The target is a ubiquitin-like domain-containing protein from Coriobacteriaceae.

Target sequence: MAKVMFDVLLPSTGRHYDFWVPEDMPMQQVSQLVAEAMQVAEPDYYEAAPDAALMYVPTGEIQEPSATAAEIGFTDGDAFVLV

Starting nanobody, numbered sequentially along the chain: QVQLQESGGGLVQAGGSLRLSCAASGNPISLRDVGWYRQAPGKEREFVAAIFSGDFIAYADSVKGRFTISRDNAKNTVYLQMNSLKPEDTAVYYCASGGPKYWGQGTQVTVSS

Computed backbone of the complex, before any changes:
């Protein structure tokens, strides 16, 4: 399965995390999995919420829920903030 | 209940490689989430890498491009391949699962300069 690497900033820690995510997965699902994974990684600093989202840093936008990284054209190292 | 046992730690020169194993027994919750954490003397435990269902994978930025997590479901085992090791990677490495709720006892990794 082809994957793309997102560079995700967690504001509560000020740290960056690499997430290897399936490029054909809808971005709504990606956002929820990243939030759940971040809660596992940083249980003292982050609690996953149903409305968690990945904001793409260059545009400040949250992607359409059904769009995939492959369709949008994200590449390794694209920067996001987990909000 | 789940029991986790780490192995594969040791002493290695900077630039070297080690492969850690996390063998799970009991309920096969290793199919959901398994993470690696490390704790150096005098520091808080920190996240290293985790593998989740659907082979969704996360890494701390500090190990970017050097460490690879994988799993073998038939052996109920998760691996951490550590390449290009640095002295700052010296720590006790723990595997954990269930949120994490279940922790192994740890394996020492020492990287000499």
């Amino acid at each position: 399965m082809a994957k793309v690497m997102f560079d995700v900033l967690l504001p509560s820690t000020g740290r960056h995390y690499d997430f290897w995510v399936p490029e054909d997965m809808p971005m709504q699902q990606v956002s929820q999995l990243v939030a759940e994974a971040m809660q596992v990684a940083e249980p003292d600093y982050y609690e996953a919420a149903p409305d968690a989202a990945l904001m793409y840093v260059p545009t400040g936008e949250i992607q359409e829920p059904s769009a995939t990284a492959a369709e949008i054209g994200f590449t390794d190292g694209d920067a996001f903030v987990l909000v | 209940q789940v029991q986790l046992q780490e192995s594969g730690g040791g002493l290695v020169q900077a630039g070297g490689s080690l492969r850690l194993s996390c063998a799970a027994s009991g309920n096969p919750i290793s199919l959901r989430d398994v993470g690696w954490y490390r704790q150096a003397p005098g520091k808080e435990r920190e996240f290293v890498a985790a593998i989740f269902s659907g082979d969704f994978i996360a890494y701390a930025d500090s190990v970017k491009g050097r460490f690879t997590i994988s799993r073998d479901n038939a052996k109920n085992t998760v691996y951490l391949q550590m390449n290009s090791l640095k002295p700052e990677d010296t720590a006790v490495y723990y595997c954990a699962s269930g949120g994490p709720k279940y922790w192994g006892q740890g394996t020492q990794v020492t990287v000499s300069s």

Every structure and outcome here is a prediction, with no binding measurements behind it.

## Round 1: D55E, F56N and A58G

Together, the CDR2 edits D55E, F56N and A58G were computed to be strongly unfavorable. In the starting nanobody, D55 made a backbone hydrogen bond with target K3, F56 lay against target F19, V21, L33, V34 and A37, and A58 touched F19. The variant could not be placed on the target with confidence. Stripping nonpolar side chains from a hydrophobic patch is a plausible cause, though no single edit can be blamed. The starting design remained the current lead.

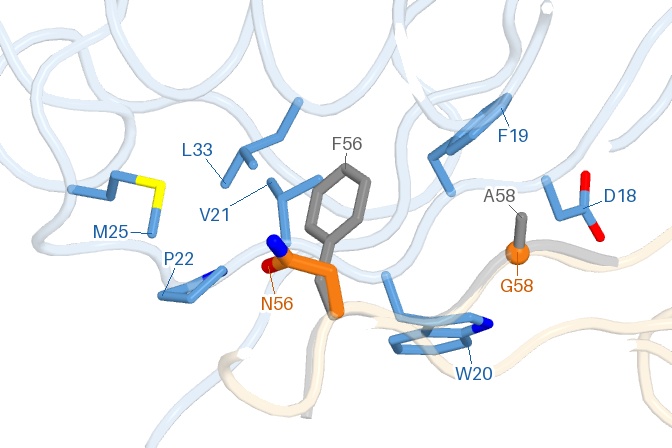
F56N and A58G laid onto the earlier pose near target F19, V21 and L33, with old side chains gray, new ones orange and target residues blue. In every panel, a dashed line is a polar contact in that particular model; only those that persist from model to model count as bonds in the text.

## Round 2: G54Y

G54Y, also in CDR2, made the nanobody much more likely to bind, by the model. Glycine had no steady contact, whereas tyrosine reached the target's loop residue M25 and helix residue L33. Nearby, binder F56 gained target P22 and M25 while losing F19 and A37. The ring probably helped by covering nonpolar surface that glycine left open. This variant became the current lead.

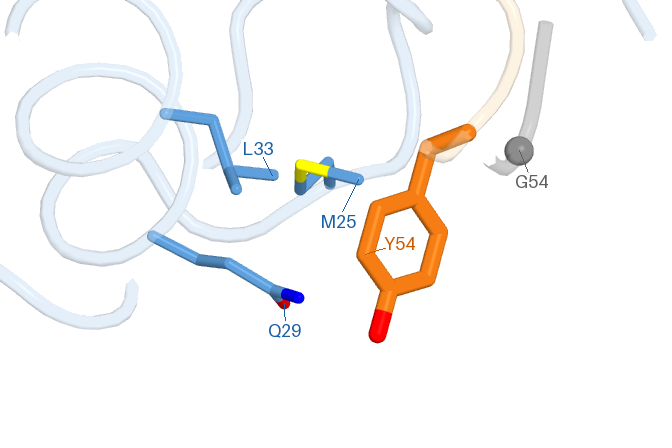
G54Y beside target M25, Q29 and L33.

## Round 3: P100N

The CDR3 edit P100N was expected to hurt. Proline had only grazed target V40, and asparagine formed a hydrogen bond to that residue's backbone. A new hydrogen bond has to repay the cost of shedding water, so it is no guarantee of a gain, but the contacts alone did not explain the decline. P100 stayed.

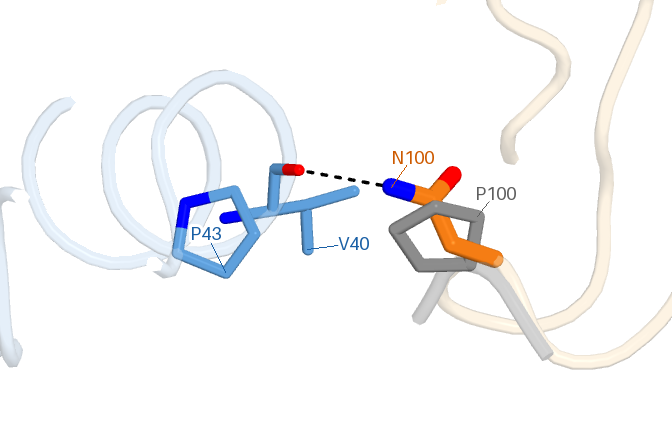
P100N near target V40 and P43.

## Round 4: I57L

By the score, I57L in CDR2 was about level with the current lead. Both isoleucine and leucine rested against target W20 and shared a backbone-to-backbone hydrogen bond with it. These similar side chains apparently served equally well beside the target's strand, and the edit was not kept.

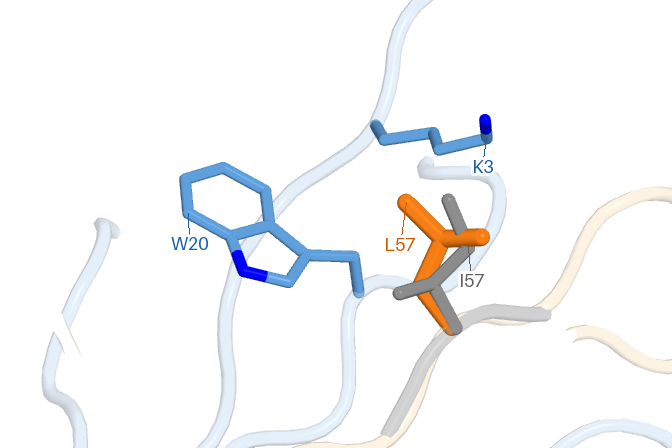
I57L with target K3 and W20.

## Round 5: Y59S

Y59S was computed to be roughly neutral. In CDR2, serine preserved the main-chain hydrogen bond to target D18 but gave up the tyrosine's packing against D18 and W20. That suggests the backbone mattered more than the ring at this position. The current lead retained Y59.

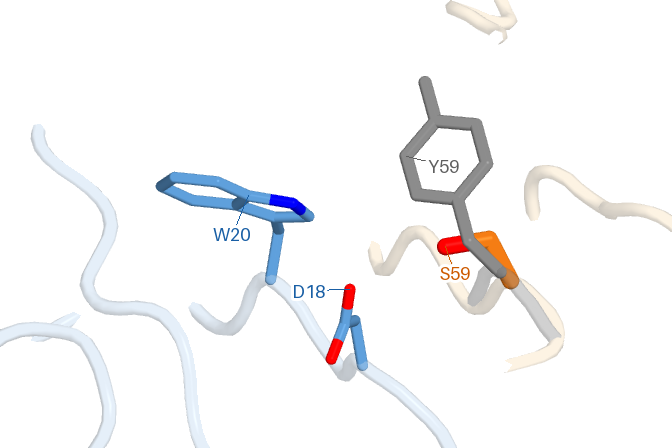
Y59S next to target D18 and W20.

## Round 6: F56L

The variant carrying F56L was superior by the score. Phenylalanine had been touching target V21, P22, M25, V30, L33 and V34. Leucine kept V21 and L33, let go of the others and picked up F19. With binder Y54 close by, a smaller, still hydrophobic side chain may have fitted better between the target's strand and helix, despite its shorter reach. L56 went into the current lead.

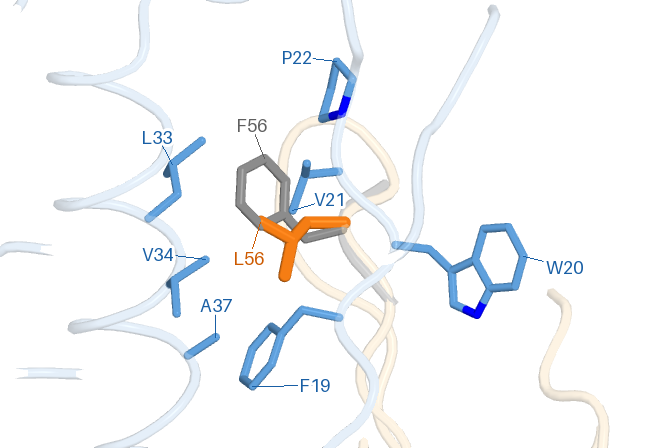
F56L among target F19, V21, L33 and their neighbors.

## Round 7: S53Q, I57L and G99F

Combining S53Q and I57L in CDR2 with G99F in CDR3 left the nanobody less likely to bind, by the model. Q53 touched target L33, where serine had no steady partner, and L57 kept the same contacts with W20. G99 had skimmed target Q39 and V40, while F99 settled against Q39. Elsewhere, binder D55 lost its backbone hydrogen bond with target K3. The added bulk may have nudged the pose, but the edits' effects could not be separated. None was adopted.

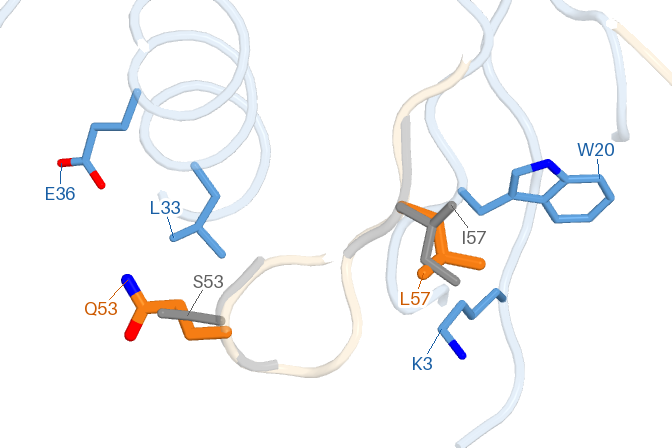
I57L and S53Q with target K3, W20, L33 and E36.

## Round 8: I57L

Tried alone on the current lead, which now carried L56, I57L was expected to make little difference. The main-chain bond and side-chain packing with target W20 again survived the swap. I57 stayed, and this repeat made I57L an unlikely sole cause of the previous round's decline.

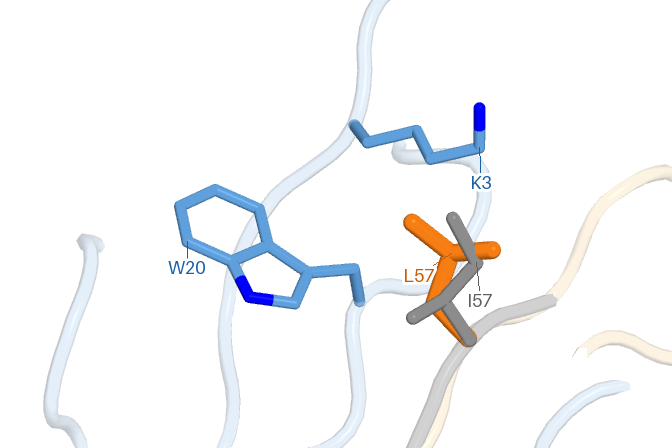
I57L alongside target W20 and K3.

## Round 9: Y54V

Y54V was far inferior by the score and was dropped. Valine still met target L33 but no longer reached M25. Being hydrophobic was evidently not enough here, and the short, branched side chain probably could not span the surface that tyrosine covered.

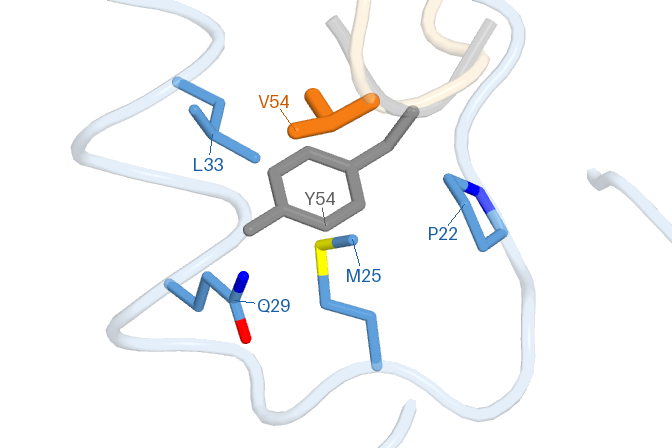
Y54V facing target M25, Q29 and L33.

## Round 10: S53Q, I57L and P100N

As a set, S53Q, I57L and P100N were computed to be favorable. Neither serine nor glutamine at binder position 53 had a steady contact, and L57 engaged target W20 as isoleucine had. N100 traded proline's packing on target V40 for a hydrogen bond to its backbone.

The contacts did not settle where the gain came from. P100N had formed the same bond in round 3 and lost ground, before L56 was present, and the other two edits had been part of the setback in round 7. Their effects seemed to depend on context. All three entered the current lead.

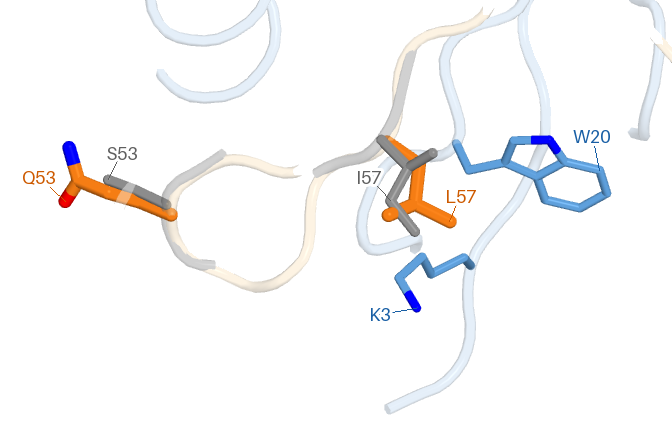
I57L and S53Q, with target K3 and W20 drawn.

## Round 11: Y54K

Y54K was expected to hurt badly. Lysine contacted target M25 and L33 just as tyrosine had, and binder Q53 gained a contact with L33, so touching the same residues did not ensure the same result. A flexible, charged chain is probably a poor substitute for a broad ring on this nonpolar surface. Along with the glycine and valine results, that pointed to a preference for an aromatic side chain, and Y54 stayed.

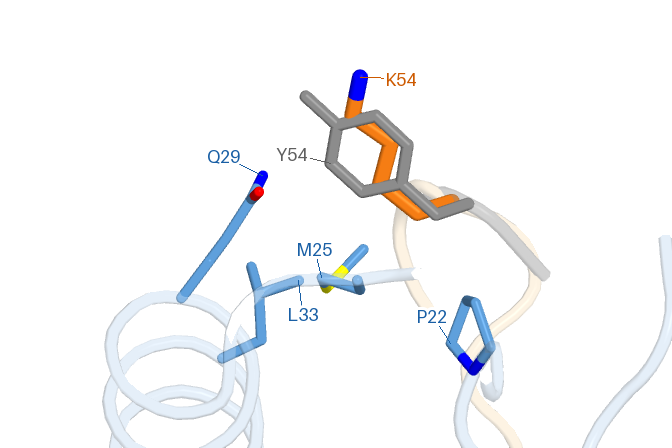
Y54K near target M25, Q29 and L33.

## Round 12: P28V

With P28V in CDR1, the nanobody was about as likely to bind as before, by the model. Neither residue made a steady contact with the target, which fits a position away from the interface. The current lead was unchanged.

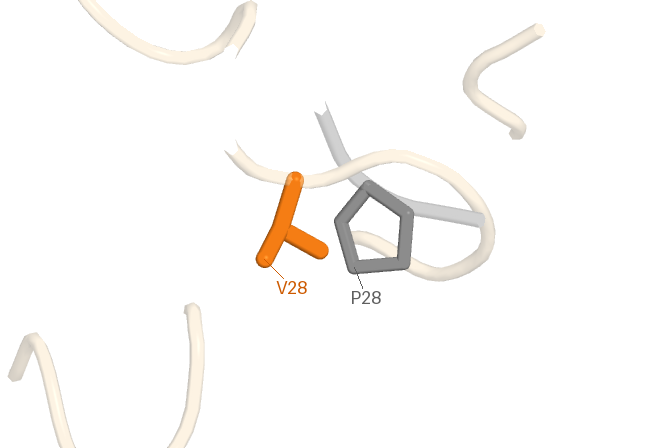
P28V, with no target residue close enough to draw.

## Round 13: D33N

Another CDR1 edit, D33N, was computed to be highly unfavorable. Binder D33 only brushed target V40, and asparagine had no steady contact at all. So small a change in contacts did not account for so large a loss. Since the two side chains are nearly the same shape, the negative charge or the hydrogen-bonding pattern may have mattered, perhaps in shaping the nanobody's own loops. D33 was retained.

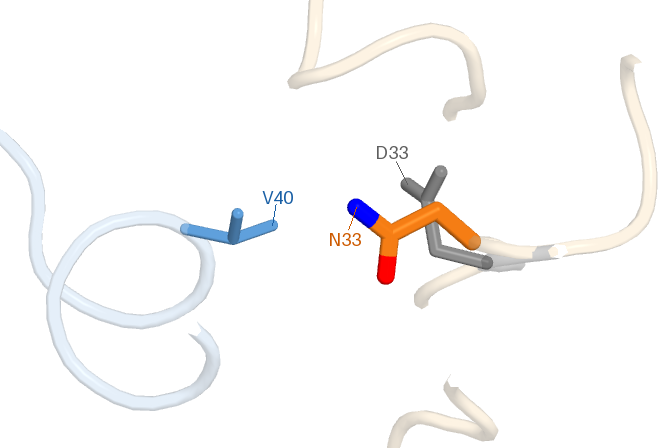
Binder edit D33N near target V40.

## Round 14: D33N, D55Y and L57S

The combination of D33N, D55Y and L57S was also far inferior by the score. N33 again lacked a steady contact. D55 had been in only marginal contact with target K3 and W20, whereas Y55 lay against target M1 and made a backbone hydrogen bond with K3. S57 held the main-chain bond to W20 but lost the packing. D33N alone had already caused a large drop, so the other edits could not be judged individually. The set was discarded.

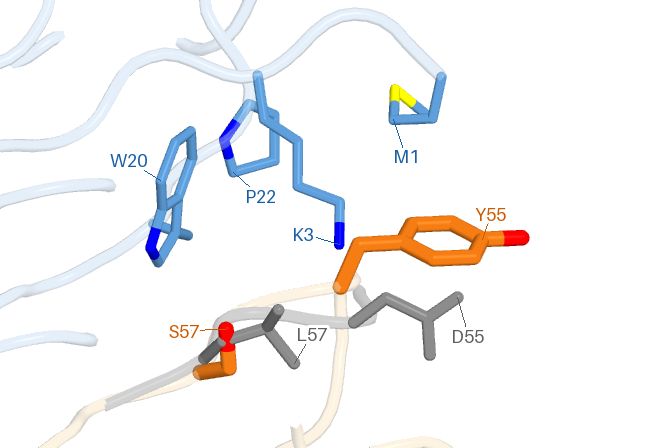
L57S and D55Y around target M1, K3 and W20.

## Round 15: F52H, A58F and Y59A

Made together in CDR2, F52H, A58F and Y59A were expected to hurt. F52 had covered target A37 and V40, while histidine touched L33, E36 and A37, leaving V40. F58 kept alanine's contact with target F19 and added A37 and A41. A59 preserved the backbone bond to target D18 but lost the packing on D18 and W20, and binder L56 lost target V21.

Losing the ring at position 59 had been tolerated in round 5, so a more polar residue at 52 or crowding at 58 seemed likelier causes. The current lead stood.

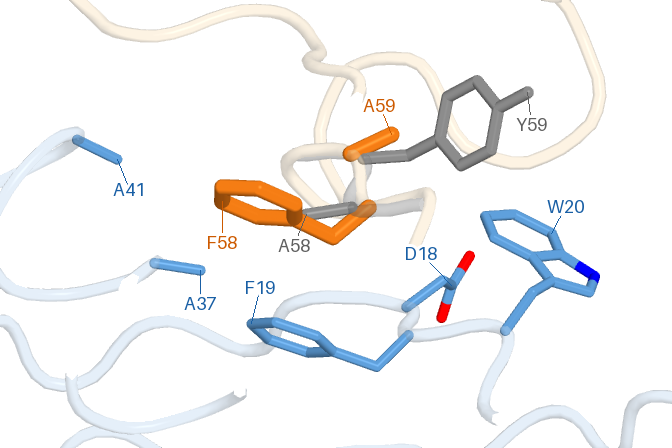
Y59A and A58F with target D18, F19, W20, A37 and A41.

## Round 16: F52L

F52L made binding less likely, by the model, and was not kept. Leucine held on to target A37 but lost V40, as histidine had in the previous round. Phenylalanine's larger ring probably bridged these two helix residues better.

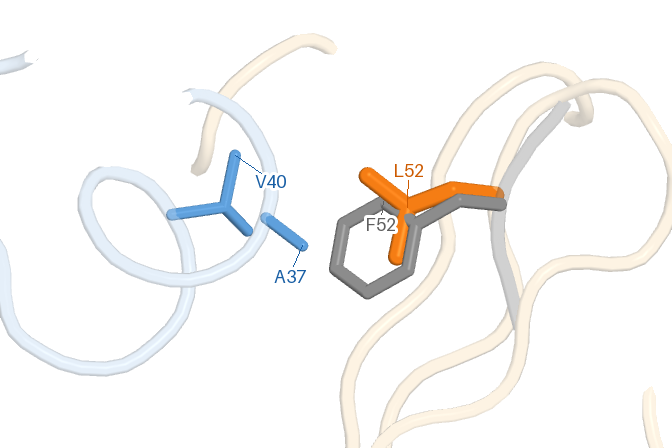
F52L against target A37 and V40.

## What the target wants

The best design overall came from round 10 and carried S53Q, G54Y, F56L, I57L and P100N. It was far superior to the start by the score, with a confidently predicted interface.

Final nanobody: QVQLQESGGGLVQAGGSLRLSCAASGNPISLRDVGWYRQAPGKEREFVAAIFQYDLLAYADSVKGRFTISRDNAKNTVYLQMNSLKPEDTAVYYCASGGNKYWGQGTQVTVSS

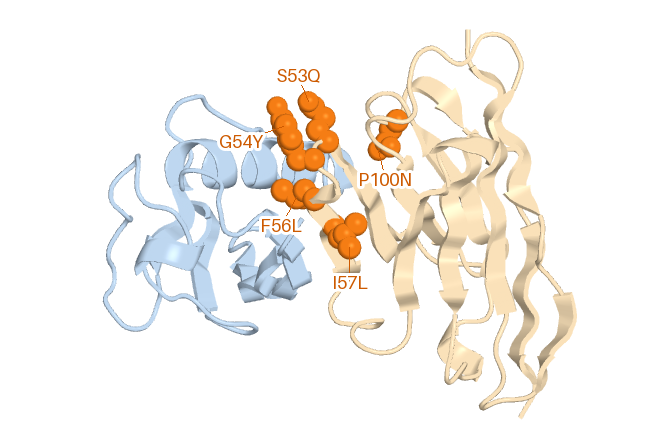
The final complex, with the target pale blue, the binder pale orange and side chains that differ from the start as orange spheres.

The predictions favor a CDR2 that covers the target's hydrophobic strand and helix surface with side chains of the right size. That means tyrosine at binder position 54 over target M25 and L33, leucine at 56 against F19, V21 and L33, and phenylalanine at 52 across A37 and V40. Binder A58 also touched F19, and neither combination that replaced it did well.

Along the target's strand, main-chain hydrogen bonds joined binder L57, Y59 and D61 to target W20, D18 and H16, respectively. Side chains here appeared more forgiving, with isoleucine or leucine accepted at 57 and tyrosine or serine at 59. In the binder's framework, Y37 bonded to the backbone of target V40, F47 lay against Y17 and A41, and K64 touched D18, though none was varied. Binder N100 also bonded to the V40 backbone, but was favored only in combination.

The predictions argue against glycine, valine or lysine at binder position 54, leucine at 52, and the combined edits that stripped the nonpolar side chains from 56 and 58. They also favor keeping binder D33, which mattered far more than its faint contact suggested.